Student: The target is a YbaB/EbfC family nucleoid-associated protein from Phycisphaerales.

Target sequence: MLDSLKMAGTLAGLMKNKEGLKKAGERVKHRLSEIRVVGQAGAGAVRVTVDGKMHVHAVELMPALATHLTSDPAGRAMAESLIAEATNDAIGKAQVLAQKEIQKEAEALGLPAIPGLEGLLGS

Starting nanobody, numbered sequentially along the chain: QVQLQESGGGLVQAGGSLRLSCTVSGRTFPGYEDGWFRQAAGKGREFVAAMNSLLGLTYHTDSVKGRFTISKDSAKNTMYLQMNSLKPEDTAVYYCAHRELRPRSGGRPAPYNWGQGTQVTVSS

Computed backbone of the complex, before any changes:
């Protein structure tokens, strides 16, 4: 009888710890989805907004740049290059913030630092 | 193949002016960004000013706005940085820089081509 109560207590502890880790993961995912980061290129000619889960929410072009999209192949190529640059700038900034959020949650749980997690999120 | 040569650096007293020049040759694409970066001793290279070939826009970092002006003389293939109201914190090696603004394989931004750098020293 006493051994059964100890085993039930151990199993409840394991289930409680597993549930705590699941909830921590859900908190991190939610906070990452609420982050908004703006990347840019060409001194603001292109601005891209992403969240901490790398979802793109907006792409904004300066009107002067939009005029070049239709006028010549070099102008279009330039705009495409700036869009890629601004998007990668936004992603890089978001990766830094995402890593900070993940490390913050890991520290709150008493877990060690998770090296390489930024690379996983940025690949 | 793009070649950049800076000139015009030197020693100047605070409040003074200098004009840096950069001759750029070997451009192969009409969409580009030319500009100036600087590196103070013990610090990383930082953006100063740039101009866009197709948009006709110039832009400057906040700490030099109103004091520095980027311009060009297309006939001479020369870009200038007019530096007025110089301060001791403007002391740095100044680099001319060029990059093409077009898509690259794999989507990566074009790397800068750099000049050799020219020293600007502003004394109190």
């Amino acid at each position: 009888m006493l051994d059964s109560l100890k085993m039930a207590g151990t199993l409840a502890g394991l289930m409680k710890n597993k549930e705590g880790l699941k909830k921590a993961g859900e908190r991190v995912k939610h906070r990452l989805s609420e982050i908004r980061v703006v990347g840019q290129a060409g001194a603001g000619a292109v601005r891209v907004t992403v969240d901490g889960k790398m979802h793109v929410h907006a792409v904004e072009l300066m009107p002067a740049l939009a005029t070049h999209l239709t006028s010549d192949p070099a102008g279009r190529a330039m705009a495409e290059s700036l869009i890629a640059e601004a998007t990668n700038d936004a992603i890089g900034k978001a990766q830094v913030l995402a890593q900070k959020e993940i490390q913050k949650e890991a520290e709150a749980l008493g877990l060690p630092a998770i090296p390489g997690l930024e690379g996983l999120l940025g690949s | 193949q793009v070649q950049l040569q800076e000139s015009g650096g030197g020693l100047v007293q605070a409040g003074g002016s200098l004009r840096l020049s950069c001759t750029v040759s070997g451009r192969t694409f009409p969409g580009y960004e030319d500009g100036w970066f600087r590196q103070a001793a013990g610090k990383g290279r930082e953006f100063v000013a740039a101009m866009n070939s197709l948009l006709g826009l110039t832009y400057h970092t906040d700490s030099v706005k109103g004091r520095f002006t980027i311009s060009k003389d297309s006939a001479k293939n020369t870009m200038y940085l007019q530096m007025n109201s110089l301060k001791p914190e403007d002391t740095a090696v100044y680099y001319c820089a060029h990059r093409e603004l077009r898509p690259r394989s794999g989507g990566r931004p074009a790397p800068y081509n750099w000049g050799q750098g020219t020293q600007v020293t502003v004394s109190s």

Tutor: The structures and binding effects are all computed rather than measured, so they may be mistaken.

Student: What happens with the binder's Gly107 to His, in CDR3?

Tutor: That candidate underperforms in silico. In the starting design, our template, the Gly107 backbone hydrogen-bonds to the target's Asn88. With histidine, no reliable binding arrangement emerges. Glycine allows backbone angles that other residues resist, so the loop may need that freedom.

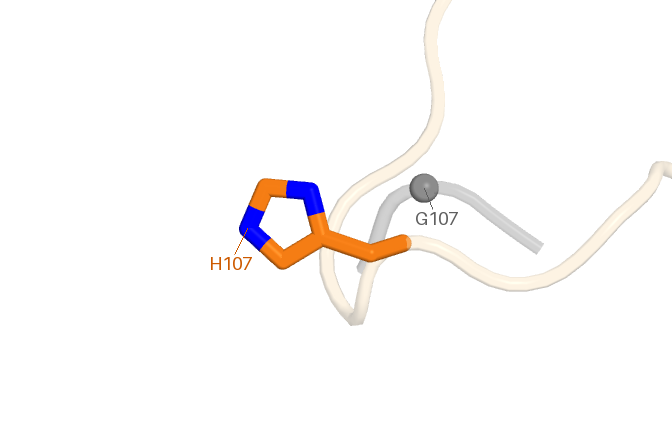
Binder Gly107 to His, with no target residue near enough to draw; close-ups show old side chains in gray, new ones in orange and target residues in blue. Only one of the repeated predictions is pictured each time, with dashes for its possible hydrogen bonds; the description keeps to bonds found in a majority of the models.

Student: And Leu101 to Glu, in the same loop?

Tutor: It is predicted to impair binding. Leu101 rests against the target's Met78 and Leu82, and the candidate has no dependable pose. Putting a charge against that greasy helical surface probably costs hydration and returns little.

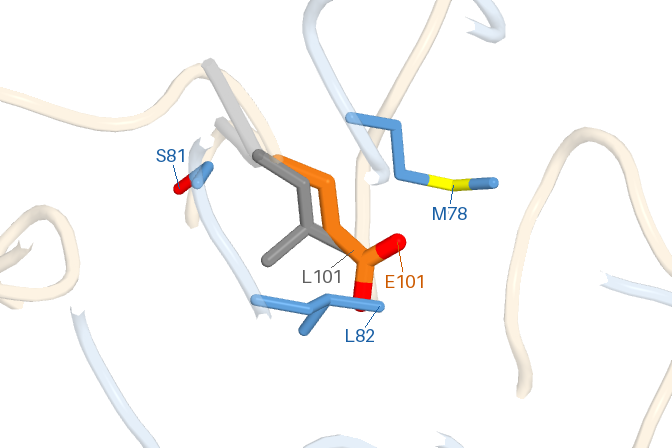
Binder Leu101 to Glu, overlaid on the template's pose, with target Met78, Ser81 and Leu82.

Student: What about Leu55 to Gln, in CDR2?

Tutor: This also underperforms in silico. Leu55 nestles among the target's Ala64, Leu65 and Met78, while the glutamine version cannot be placed with confidence. Glutamine is similar in size, but its amide needs hydrogen-bond partners that these nonpolar side chains are unlikely to supply.

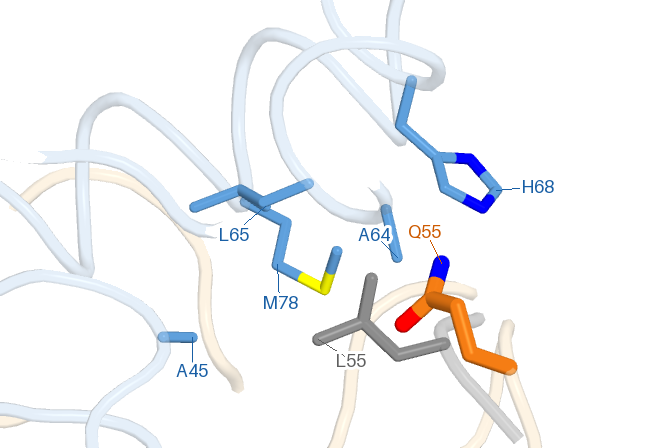
Binder Leu55 to Gln, overlaid on the template's pose, with target residues including Ala64, Leu65 and Met78.

Student: Suppose we combine Leu55 to Thr, Leu101 to Lys and Gly107 to Leu.

Tutor: The combination is predicted to impair binding. Its pose is uncertain, so neither leucine's packing nor the bond to the target's Asn88 can be counted on. Threonine is shorter and more polar, lysine is charged, and leucine restricts the backbone more than glycine. Any of these could contribute.

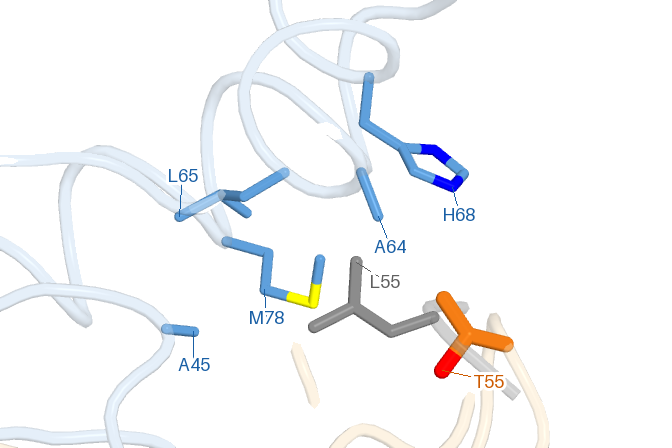
Binder Leu55 to Thr, overlaid on the template's pose, with target residues including Ala64, Leu65 and Met78.

Student: How do Arg102 to Ser, Gly106 to Arg and Gly107 to Pro fare together?

Tutor: They underperform in silico. The template's Arg102 and Gly107 bond through their backbones to the target's Ser81 and Asn88, while Gly106 makes no consistent contact. The candidate finds no convincing pose. Losing two glycines and gaining a rigid proline may reshape CDR3, though the three effects cannot be separated.

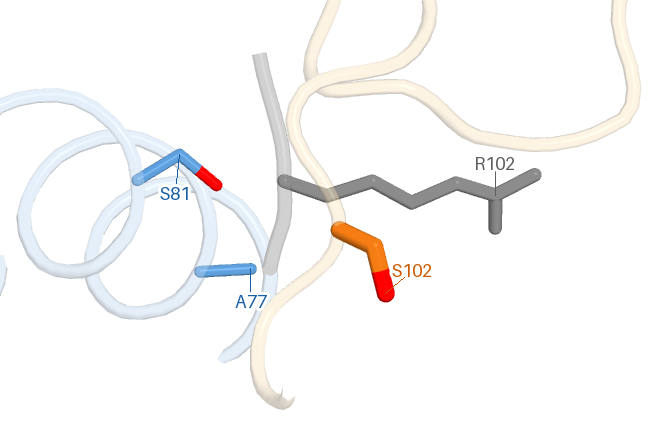
Binder Arg102 to Ser, with target Ala77 and Ser81.

Student: What does Asn52 to Leu do in CDR2?

Tutor: It outperforms the template in silico and is carried forward. Asn52 only grazes the target's Met78, and leucine grazes Leu82 instead. Nearby, the binder's Leu55 trades contact with the target's Ala64 for His68. A nonpolar side chain may suit the rim of this hydrophobic patch better, although such light contacts explain little.

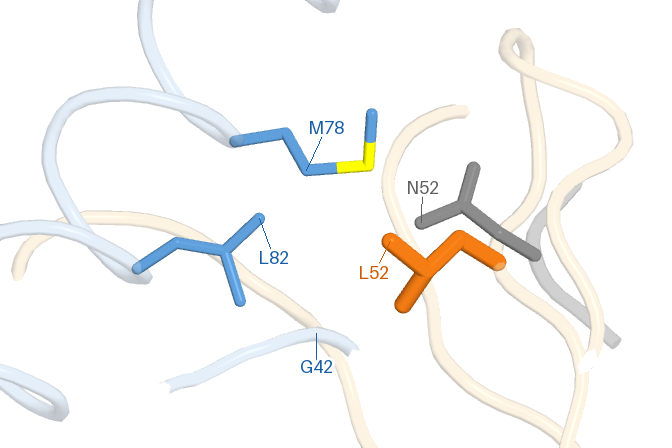
Binder Asn52 to Leu, with target Gly42, Met78 and Leu82.

Student: Next is Pro30 to Asp, with Leu52 to Thr and Ser53 to Gly.

Tutor: Together they are predicted to impair binding, and the pose becomes unreliable. In the template, Pro30 of CDR1 leans on the target's Ala74, while Leu52 and Ser53 brush Leu82 and Met78. The set removes nonpolar surface and may loosen both loops, but no single replacement can be blamed.

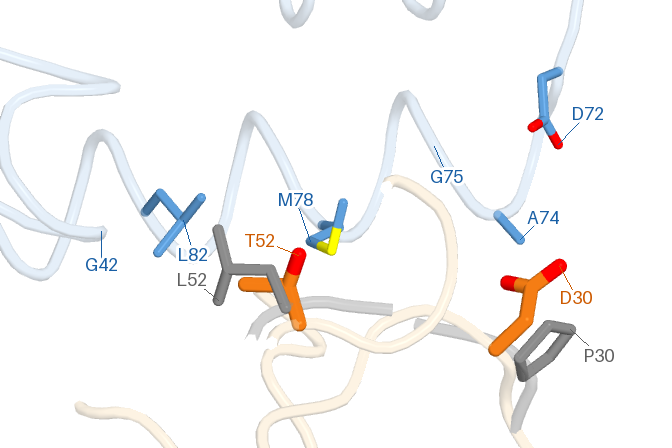
Binder Leu52 to Thr and Pro30 to Asp, overlaid on the template's pose, with target residues including Ala74, Met78 and Leu82.

Student: What about Leu101 to Gly?

Tutor: That underperforms by a wide margin in silico, with no trustworthy pose. In this template, Leu101 covers the target's Met78 and Leu82 and also forms a backbone-to-backbone hydrogen bond with Met78. Glycine removes the side chain altogether. Taken with the glutamate candidate, this suggests that the position needs hydrophobic bulk, and merely avoiding charge is not enough.

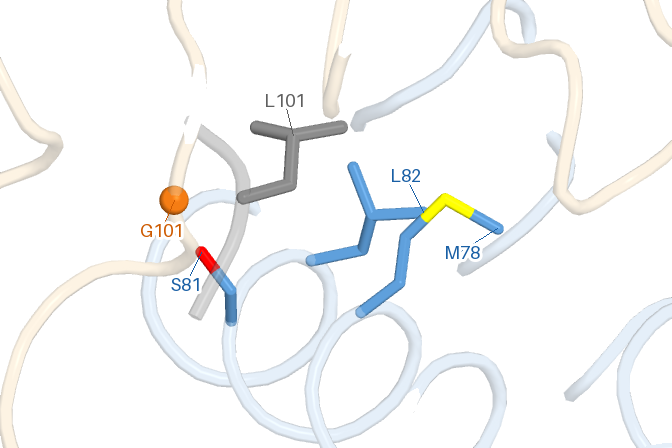
Binder Leu101 to Gly, overlaid on the template's pose, with target Met78, Ser81 and Leu82.

Student: And Leu52 to Ser alone?

Tutor: Serine is predicted to impair binding. The light touch on the target's Leu82 disappears, and the binder's Tyr59 loses contact with the target's Gly42. Leucine now beats both asparagine and serine here, which points to a preference for a larger nonpolar side chain, perhaps partly to support its neighbors.

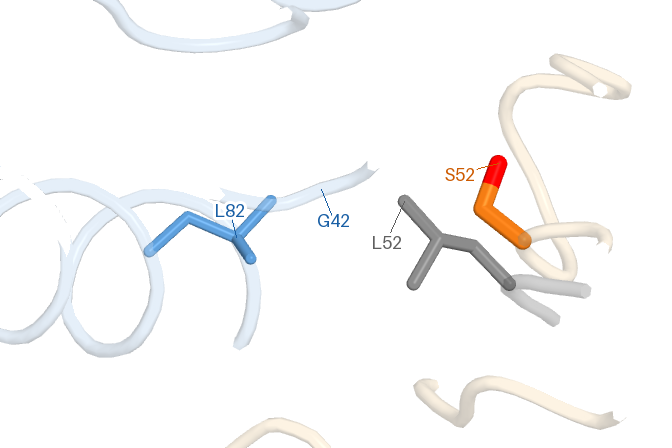
Binder Leu52 to Ser, with target Gly42 and Leu82.

Student: What comes of Leu57 to His, Tyr59 to Gly and Arg108 to Asn?

Tutor: This candidate is predicted to improve binding, and it becomes the template with all three replacements. Leu57 lay against the target's Met62. Histidine keeps that contact, adds packing with Ala43 and Ala45, and hydrogen-bonds to the backbone of Gly42 and Ala43. Tyr59 covered those last two residues, whereas glycine only skims Ala43, and the binder's Leu52 now meets Gly42. Position 108 has no lasting contact before or after.

A target loop with such small side chains leaves its backbone accessible, which plausibly suits a ring that can both pack and hydrogen-bond. Still, histidine is not tested alone, so the credit belongs to the group.

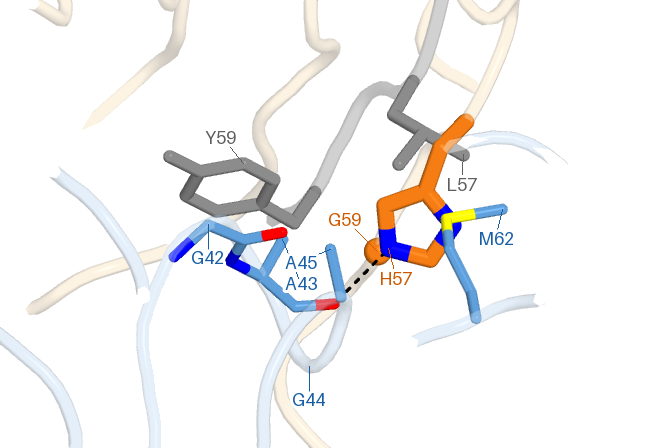
Binder Leu57 to His and Tyr59 to Gly, with target Gly42, Ala43, Gly44, Ala45 and Met62.

Student: How does Arg102 to Ser do by itself?

Tutor: It underperforms in silico. The backbone hydrogen bond to the target's Ser81 survives, so the contacts do not explain the decline. Arginine might shape the loop or complement nearby acidic residues of the target, but that is conjecture.

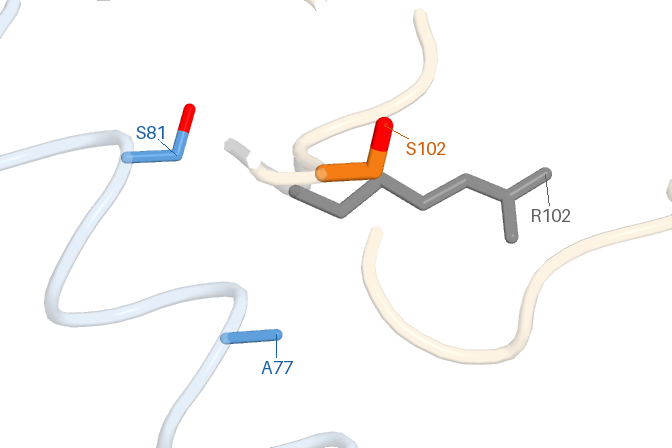
Binder Arg102 to Ser, with target Ala77 and Ser81.

Student: What about Tyr32 to Ile, in CDR1?

Tutor: It is predicted to impair binding severely. Tyr32 makes only glancing contact with the target's Met78, yet the isoleucine candidate has no well-defined pose. So small a contact hardly accounts for so large an effect. The aromatic ring may instead brace the binding loops.

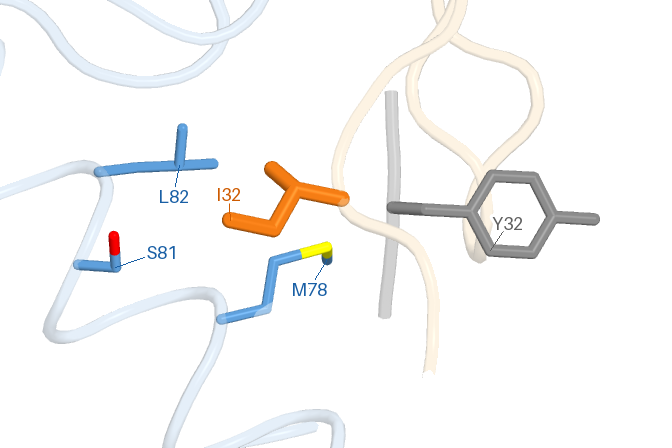
Binder Tyr32 to Ile, with target Met78, Ser81 and Leu82.

Student: And Phe29 to Gly, Arg102 to Ser and Pro109 to Glu together?

Tutor: The candidate greatly underperforms in silico. Phe29's packing against the target's Ala74 and Ala77 vanishes. Pro109 sat against the target's Glu85, which the new glutamate scarcely reaches and may repel. Ser102 keeps the bond to Ser81. Elsewhere, the binder's Leu101 loses its backbone bond to Met78, while Leu52 gains packing with Leu82. Serine alone was already unfavorable, but by less, so the other two replacements probably add to the cost in unknown shares.

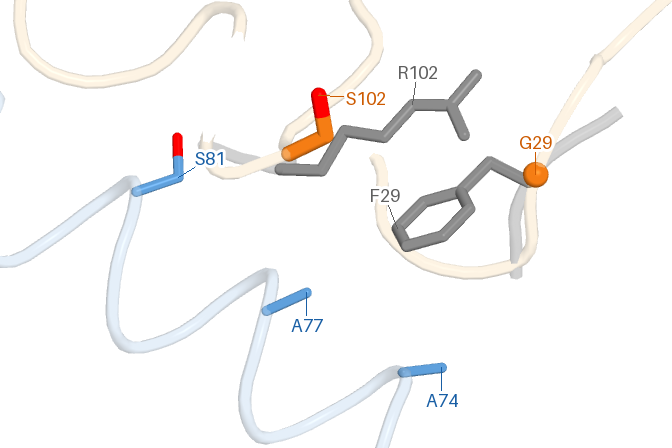
Binder Arg102 to Ser and Phe29 to Gly, with target Ala74, Ala77 and Ser81.

Student: What does Ala110 to Gly do in CDR3?

Tutor: It is predicted to improve binding, and it joins the template. Neither residue touches the target consistently, so the effect looks indirect. The binder's Pro103 now presses on the target's Ser81, and the binder's Asn108 lies against Glu85 and hydrogen-bonds to Asn88. Extra backbone freedom may let the loop settle along the helix.

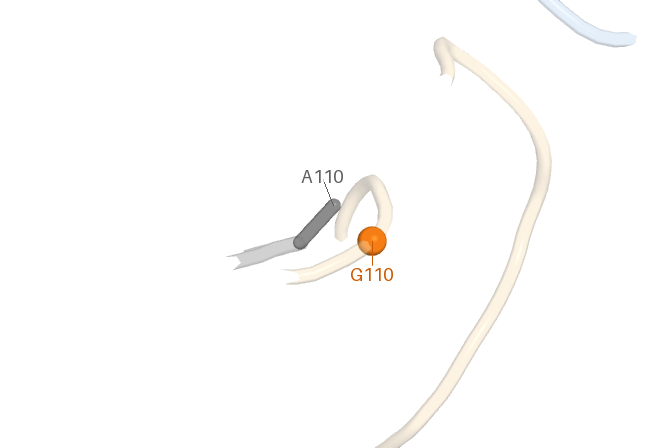
Binder Ala110 to Gly, with no target residue near enough to draw.

Student: And Tyr32 to Leu?

Tutor: In silico, this underperforms heavily. Leucine actually fits against the target's Met78 and Leu82, where tyrosine only brushed Met78. The binder's Leu52 also gains Leu82, and Leu101 gains Ala74 and Ala77. But Phe29 and Pro30 both leave the target's Ala74, and Leu54 loses its backbone bond to His68. New local contacts seem to come at the expense of the wider fit. As with isoleucine, an aliphatic side chain apparently cannot supply tyrosine's support.

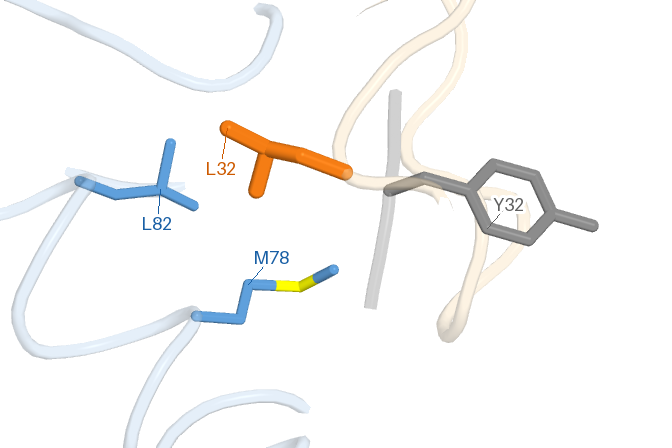
Binder Tyr32 to Leu, with target Met78 and Leu82.

Student: Which design is best overall?

Tutor: The one carrying Asn52 to Leu, Leu57 to His, Tyr59 to Gly, Arg108 to Asn and Ala110 to Gly. It far outperforms the starting design in silico, though its predicted interface is only moderately certain.

Final nanobody: QVQLQESGGGLVQAGGSLRLSCTVSGRTFPGYEDGWFRQAAGKGREFVAAMLSLLGHTGHTDSVKGRFTISKDSAKNTMYLQMNSLKPEDTAVYYCAHRELRPRSGGNPGPYNWGQGTQVTVSS

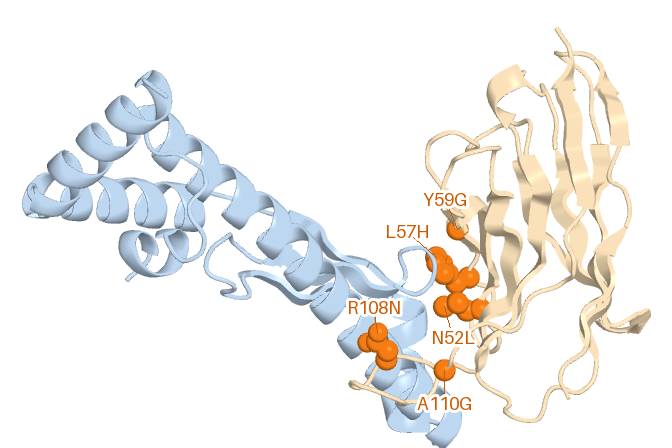
The whole final complex, with the target in pale blue, the binder in pale orange and side chains that differ from the start as orange spheres.

Student: So what does this target want from a binder?

Tutor: The predictions favor hydrophobic cover around the target's Met78. The binder's Leu101 spans Met78 and Leu82, Leu55 reaches Ala64, Leu65, His68 and Met78, and Leu54 meets Ala74 and Met78. Phe29 and Pro30 add nonpolar contact at Ala74, and leucine is preferred at binder position 52.

Around that core, they favor well-placed polar partners. The binder's His57 bonds to the backbone of Gly42 and Ala43, in a design that also has glycine at 59. Arg99 forms a salt bridge with the target's Glu85, though it is never varied, and Asn108 bonds to the target's Asn88. The backbones of binder Leu54, Arg102 and Gly106 bond to His68, Ser81 and Asn88 respectively.

They also favor keeping the binder's Tyr32 and Arg102, with glycine at 107 and 110, probably in part for loop shape. They disfavor polar or charged side chains at 55 and 101, shrinking 52 or 101, and trading Tyr32 for an aliphatic residue, even one that makes more contact itself.